Side-chain edits in a minibinder against a DjlA domain protein

The target is a co-chaperone DjlA N-terminal domain-containing protein from Rhodospirillaceae, and the sequence used here may be a single domain of it. Its binding site is a mostly helical surface, with some loop residues, where basic side chains lie among aromatic and aliphatic ones.

Target sequence: MFDKLRSLLSTDEAGQRATTPQTLQRALAFLLVETGYADGVFDADERARARSLLAGRFGLDDAVAEALIDEGVAMHQEAVDWYGSSRALKDGFDYDERIEVIEMLWEVAYVDGVLDHLEANLMRRVAGLLYVDDVDSGAARKRVLAKLGRE

Starting minibinder, 90 residues: MTEEERELYQKGYETLMALMNGEGNFDDQLFELQYIQMTVKNKEGAAAVSQLFDIFEEYSRGKISEEQYEEKMDKVAKQLLAVIERALAQ

Co-folded model of the target and the binder:
């Protein structure tokens, strides 16, 4: 089962089974977009933060990061479930890198300084899908709050 | 317990009291409580926080009434309060 999902994720451009940097970029872009859409609206502040985080993580110029965000929005609009993207990140990133992903998702969730209950539910579940312990996700949340000057 | 653990339990007490009084952001408070109980490795506390999350999700999805929500939340919040108070009394 998992091999089939991984194959689908890794073959859409190159016809290869291996996880590629492009596969990880698309998966992360989708999860960032889904986090922004958790309350039903992906606003300009959330979009800008997601783009900046994606560009910084992969060393992308803004145009490439913007295109990846556009792909994530299209996937959201097509009702693509995010199990495949979370699996790609779980398989393609080590544990510390998956904590970094969780921290990025917290940054999007807190972009307006306020956590919405639908975002909260999503964040609770995504840690499990990325196989990140709740304590490490909570520490990532604390780091984001510290960046915002909140404690 | 260590001084760090005592400080976390004290923060947990303050967070839970604010939550029970309807002060502050409810979702932030639940994540703060979860972080604390898991960091101090209190299994009973962590389970209580998990129940608080589940009760809120049931209510937000329309699966339980406001009266059921209030009753369930109060019961579990008081259970968590007792856990925290016992820890702080040591």
């Amino acid at each position: 089962m998992f091999d089939k999902l991984r194959s689908l994720l890794s073959t859409d451009e190159a016809g290869q089974r291996a996880t590629t940097p492009q596969t990880l970029q698309r998966a992360l872009a989708f999860l960032l977009v889904e986090t922004g859409y958790a309350d039903g609206v992906f606003d300009a502040d959330e979009r800008a933060r997601a783009r900046s985080l994606l560009a910084g993580r992969f060393g992308l110029d803004d145009a490439v990061a913007e295109a990846l965000i556009d792909e994530g929005v299209a996937m959201h609009q097509e009702a693509v479930d995010w199990y495949g993207s979370s699996r790609a990140l779980k398989d393609g990133f080590d544990y510390d890198e998956r904590i970094e992903v969780i921290e990025m998702l917290w940054e999007v969730a807190y972009v307006d300084g306020v956590l919405d209950h639908l975002e909260a539910n999503l964040m609770r579940r995504v840690a499990g899908l990325l196989y990140v312990d709740d304590v490490d996700s909570g520490a990532a949340r604390k780091r984001v709050l510290a960046k915002l000057g909140r404690e | 317990m260590t001084e760090e653990e005592r400080e976390l339990y004290q923060k947990g007490y303050e967070t839970l009291m604010a939550l029970m009084n309807g002060e502050g952001n409810f979702d932030d408070q639940l994540f703060e409580l979860q972080y604390i109980q898991m960091t101090v490795k209190n299994k009973e506390g962590a389970a209580a926080v998990s129940q608080l999350f589940d009760i809120f999700e049931e209510y937000s999805r329309g699966k339980i009434s406001e009266e059921q929500y209030e009753e369930k939340m109060d019961k579990v919040a008081k259970q968590l309060l007792a856990v925290i108070e016992r820890a702080l009394a040591q």

All structures and outcomes described here are predicted by a model, and none comes from an experiment. The binder meets the site mainly through helices 2 and 3. Every target residue discussed is numbered above 100, so lower numbers always belong to the binder. Each candidate is made from the working design, the best so far, and compared with it.

The first candidate combines Y35->L and M38->F, and predicted affinity falls sharply. Both positions are in helix 2, where Y35 lies against the target's G138, A139 and K142, and M38 against D134 and V135. The candidate has no reliable modelled pose, so its new contacts are unknown. Leucine may cover too little surface, or phenylalanine may be too rigid, but the paired edits cannot be judged separately.

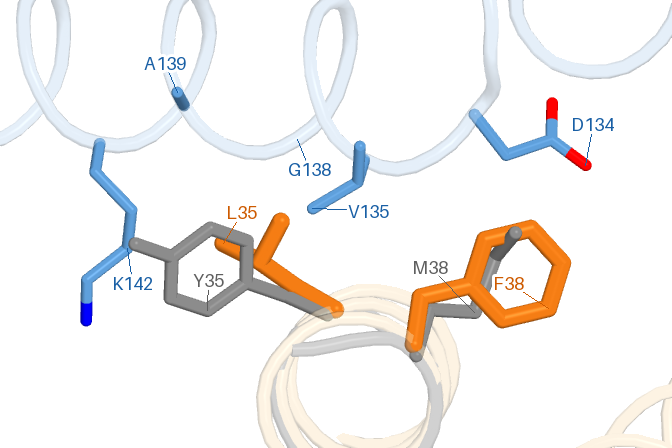
Y35->L and M38->F overlaid on the working design's pose, with old side chains gray, new ones orange, and target residues D134, V135, G138, A139 and K142 blue. These views use one predicted model apiece and draw its polar contacts as dashes; the description keeps to bonds found in a majority of the models.

D28->N, also in helix 2, is computed to be strongly unfavorable. The aspartate forms salt bridges with the target's R141 and R150 and a hydrogen bond with Y110, whereas the asparagine version cannot be placed with confidence. Asparagine keeps nearly the same shape while removing the charge, which suggests that the charge is what these arginines need.

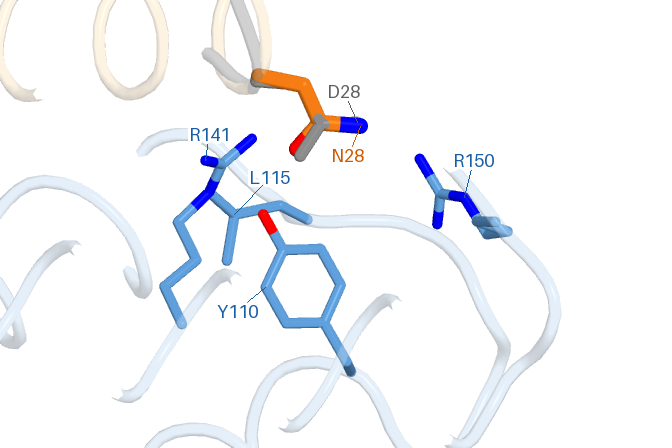
D28->N overlaid on the working design's pose, with target residues Y110, L115, R141 and R150.

With S50->N and E57->W together in helix 3, predicted affinity falls a long way. Originally, S50 only grazes the target's R124, and E57 grazes N121 and R124. No dependable pose emerges after the edits. A bulky ring replacing an acid near an arginine could be a poor match, though such light contacts do not explain the size of the loss or identify its source.

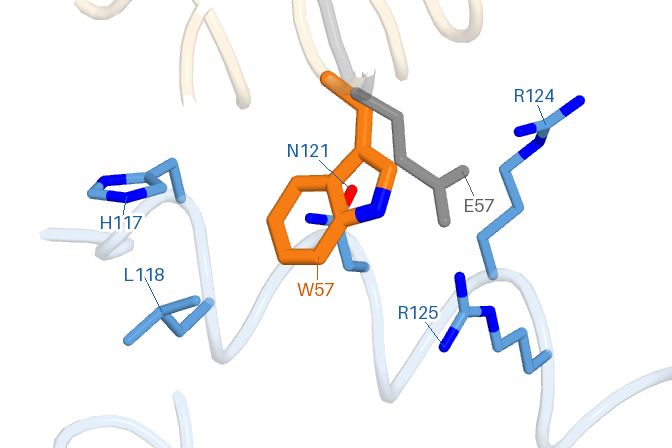
E57->W overlaid on the working design's pose, with target residues H117, L118, N121, R124 and R125.

The edit E32->Q in helix 2 lowers predicted affinity steeply. E32 makes salt bridges with the target's R141 and K142, and with glutamine the binder's placement becomes uncertain. As at position 28, an amide of similar size fails to stand in for an acid, pointing to a need for negative charge along this basic patch.

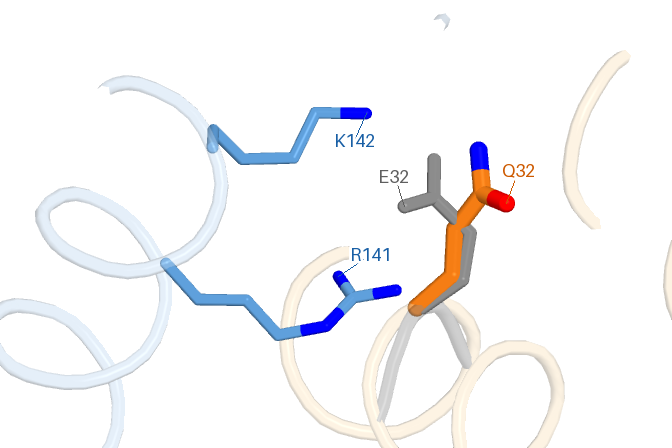
E32->Q overlaid on the working design's pose, with target residues R141 and K142.

Pairing N25->W with E32->R is computed to be highly unfavorable. N25, in the loop before helix 2, hydrogen bonds to the backbone of the target's L115, while E32 pairs with R141 and K142. The candidate yields no trustworthy pose. Tryptophan may disrupt the loop contact, and arginine would bring positive charge to a positive surface, but their separate effects are unknown.

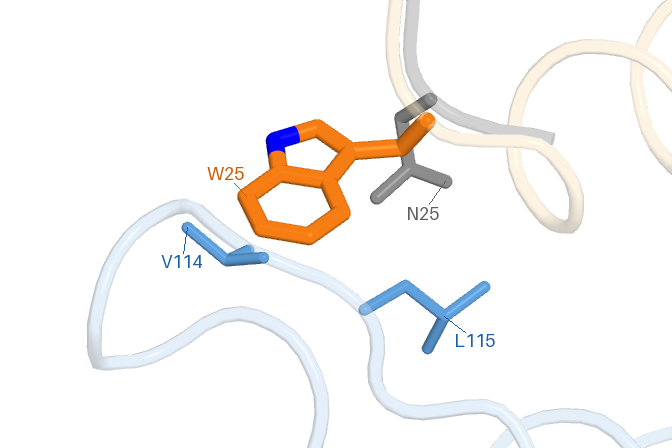
N25->W overlaid on the working design's pose, with target residues V114 and L115.

Next comes F31->W, for which predicted affinity falls. From helix 2, F31 nestles among the target's W106, L115, A120, R124 and R141. Arginines can help line such a pocket because their side chains have long nonpolar stretches. The tryptophan version has no secure placement, and a reasonable inference is that its larger ring does not fit.

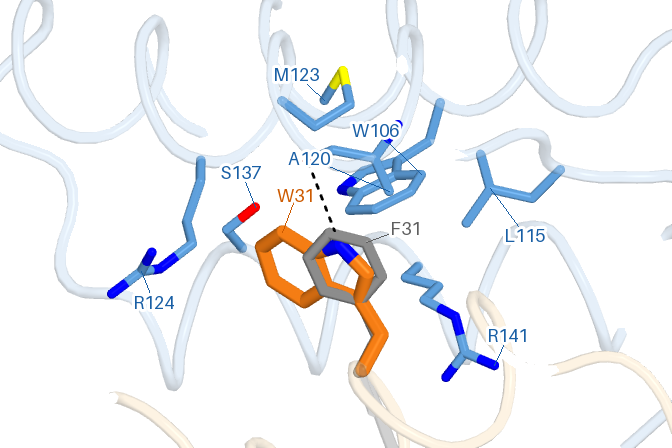
F31->W among target residues W106, L115, A120, R124 and R141.

S60->A in helix 3 leaves predicted affinity about the same. The serine only brushes the target's H117 and N121, and alanine makes no consistent contact. The hydroxyl seems to contribute little in this setting. The starting sequence remains the working design.

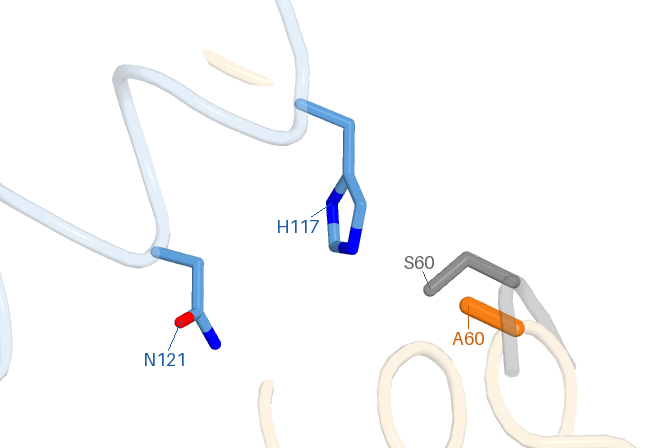
S60->A beside target residues H117 and N121.

When F26->E and F56->M are made together, predicted affinity rises sharply. In helix 2, F26 has no lasting target contact, while the new glutamate lightly touches the target's H117. In helix 3, methionine rests against H117 as phenylalanine did. Hydrogen bonds also appear elsewhere, from binder D27 to H117 and from binder S60 to N121. A flexible methionine may let its neighbors settle closer, and an added acid may suit the basic site, but neither edit can be credited alone. Both enter the working design.

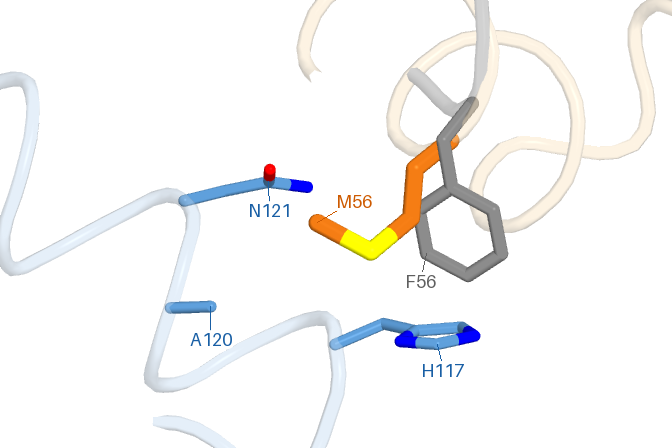
F56->M beside target residues H117, A120 and N121.

E57->D is computed to be roughly neutral. In the working design, E57 now lies against the target's N121 and forms a salt bridge with R124. The shorter aspartate hydrogen bonds to N121 instead, while binder S60 loses its bond to N121 and D27 loses its bond to the H117 backbone. These polar contacts appear able to rearrange at little net cost. The working design keeps E57.

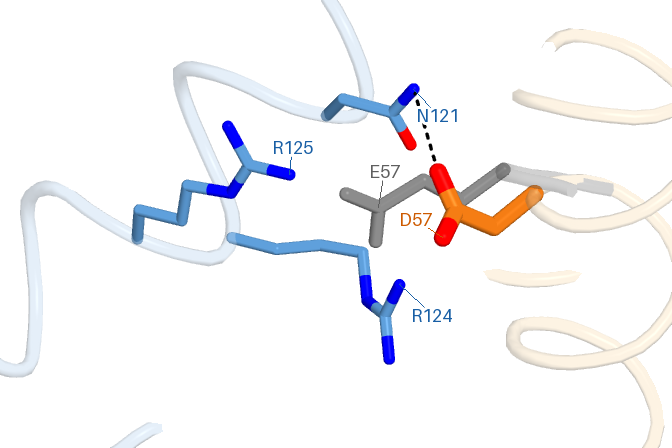
E57->D beside target residues N121, R124 and R125.

With F31->M, predicted affinity falls. Methionine retains contact with the target's W106, A120, R124 and R141 but loses L115. Other contacts go too, including the salt bridge from binder D54 to R124 and the packing of Y35 against V135 and E57 against N121. A slender, flexible chain probably fills the pocket less fully than a flat ring, so F31 stays.

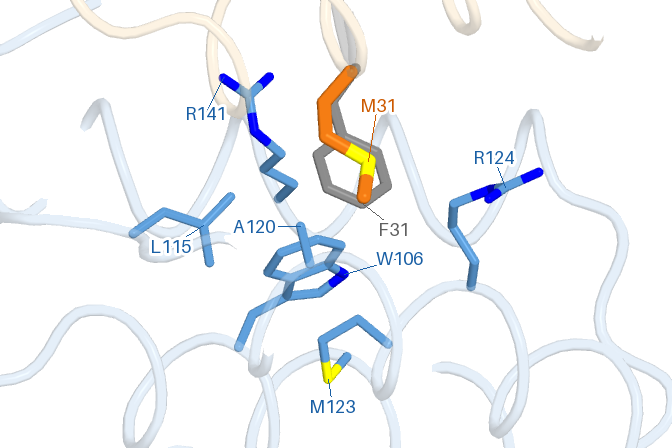
F31->M among target residues W106, L115, A120, R124 and R141.

The edit E32->D is computed to be favorable. Glutamate forms salt bridges with the target's R141 and K142, whereas aspartate keeps only the bridge to R141. The contacts alone therefore do not explain the gain, although a shorter side chain may give up less freedom on binding. Read alongside E32->Q, this suggests that charge matters more than reach here. D32 joins the working design.

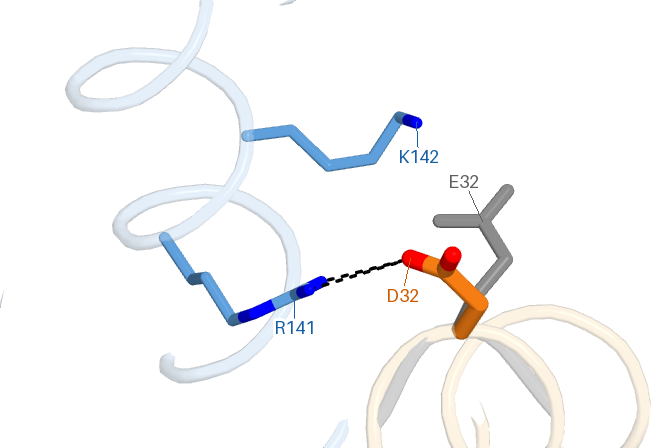
E32->D beside target residues R141 and K142.

For D28->G, predicted affinity falls steeply. Glycine removes the side chain that bonds to the target's Y110, R141 and R150, and the model finds no convincing pose. Glycine can also loosen a helix, but since asparagine fares badly here too, the missing carboxylate is the simplest shared explanation.

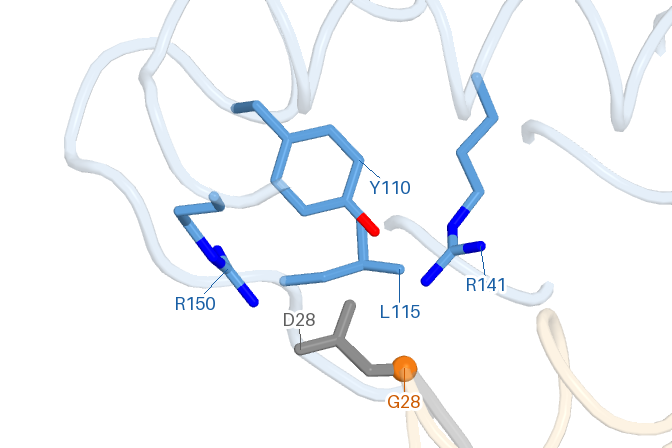
D28->G overlaid on the working design's pose, with target residues Y110, L115, R141 and R150.

A candidate carrying M38->R and S60->K is computed to be strongly unfavorable. Beforehand, M38 lies against the target's D134 and V135, and S60 touches H117 and hydrogen bonds to N121. Afterward, the pose is too uncertain to read. Although arginine might seem a natural partner for D134, both edits add long, positive side chains facing a largely basic site. Repulsion or crowding at either position could be responsible.

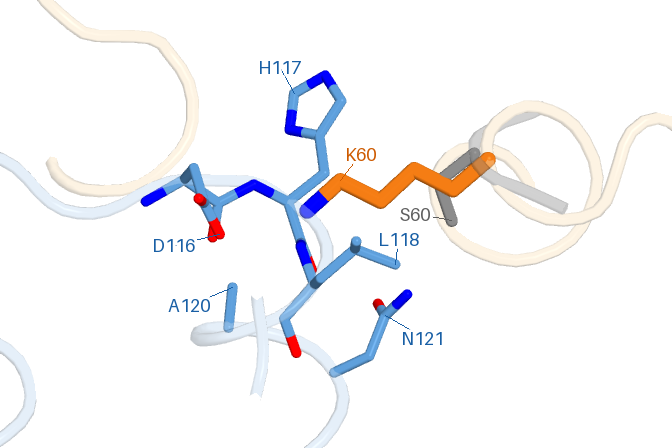
S60->K overlaid on the working design's pose, with target residues D116, H117, L118, A120 and N121.

M38->A raises predicted affinity. Where methionine presses against the target's D134 and V135, alanine hardly reaches them, so added contact cannot account for the result. Alanine favors helix formation and may steady helix 2, or it may relieve slight crowding. A preference for a small residue would also fit the losses with phenylalanine and arginine, though each came with another edit. A38 is carried into the working design.

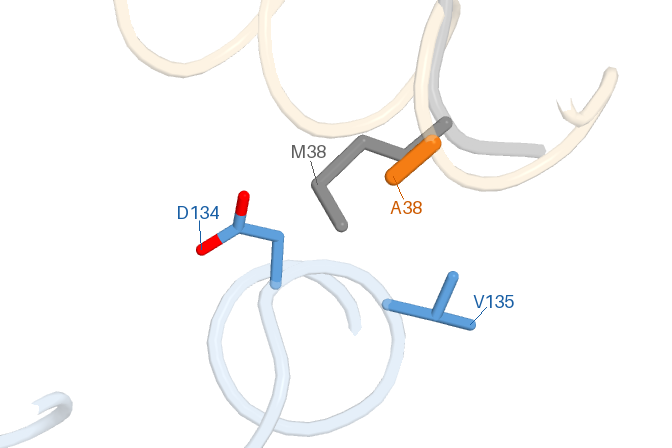
M38->A beside target residues D134 and V135.

Combining T39->V in helix 2 with F53->W in helix 3 makes predicted affinity fall markedly. Valine packs against the target's V135, which threonine only skims, and tryptophan adds A120 to the R124 contact that phenylalanine makes. However, the binder shifts, with S50 losing its hydrogen bonds to R124 and D27 its contact with D116. The extra local packing seems to come at the expense of the wider fit, though which edit drives the shift is unresolved.

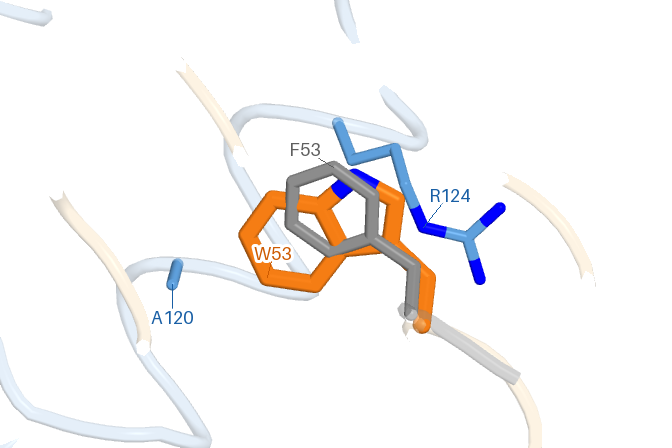
F53->W beside target residues A120 and R124.

F31->I is computed to be very unfavorable. In the working design, phenylalanine touches the target's W106, L115, A120 and R141. Isoleucine keeps only W106 and R141, and binder S50 loses its backbone hydrogen bond to R124. A side chain that branches close to the backbone probably cannot span the pocket as the ring does, so being hydrophobic appears insufficient.

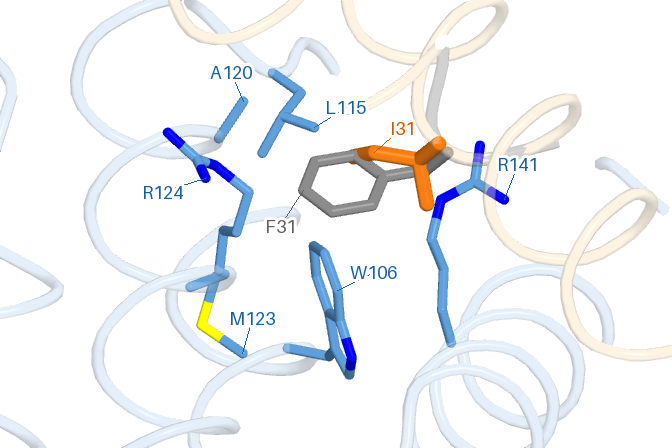
F31->I among target residues W106, L115, A120, R124 and R141.

The best design of the series carries F26->E, E32->D, M38->A and F56->M. Its predicted affinity is far above that of the starting design, and its interface is modelled with confidence.

Final sequence: MTEEERELYQKGYETLMALMNGEGNEDDQLFDLQYIQATVKNKEGAAAVSQLFDIMEEYSRGKISEEQYEEKMDKVAKQLLAVIERALAQ

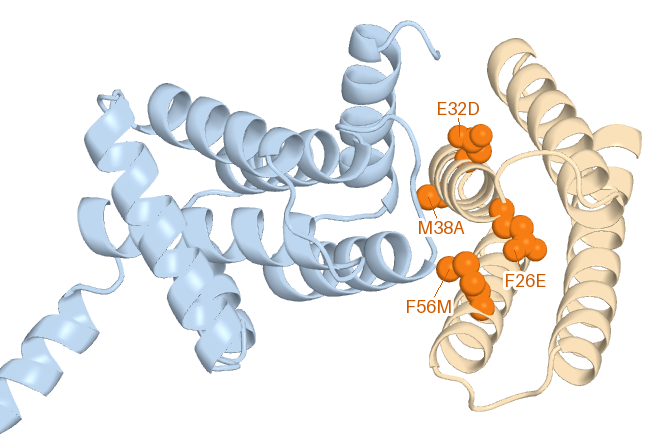
The whole final complex, with the target pale blue, the binder pale orange, and side chains that differ from the start as orange spheres.

Against this target, the predictions favor a binder that presents acids around a well-fitted aromatic ring on helix 2. Position 28 does best as aspartate, facing the target's Y110, R141 and R150. Position 32 also calls for an acid near R141, with aspartate ahead of glutamate. Between them, phenylalanine at 31 suits the pocket formed by W106, L115 and A120 better than tryptophan, methionine or isoleucine. Farther along, Y35 covers the target's G138 and A139, and a small alanine is preferred to methionine at 38.

Around the target's H117, the predictions favor glutamate at 26 and methionine at 56 as a pair, with binder N25 and D27 supplying hydrogen bonds nearby. On helix 3, S50, F53 and D54 engage the target's R124, though no candidate isolates their contributions. E57 and S60 meet N121, with E57 also pairing with R125, and these positions tolerate aspartate and alanine respectively in the designs where they are tried.

The modelled outcomes argue against neutralizing the acids at 28 and 32 or replacing the ring at 31. They also discourage adding positive charge or bulky aromatic groups around the interface, although that evidence comes mostly from paired edits. At this site, matching charge and shape is a better guide to predicted affinity than adding contacts.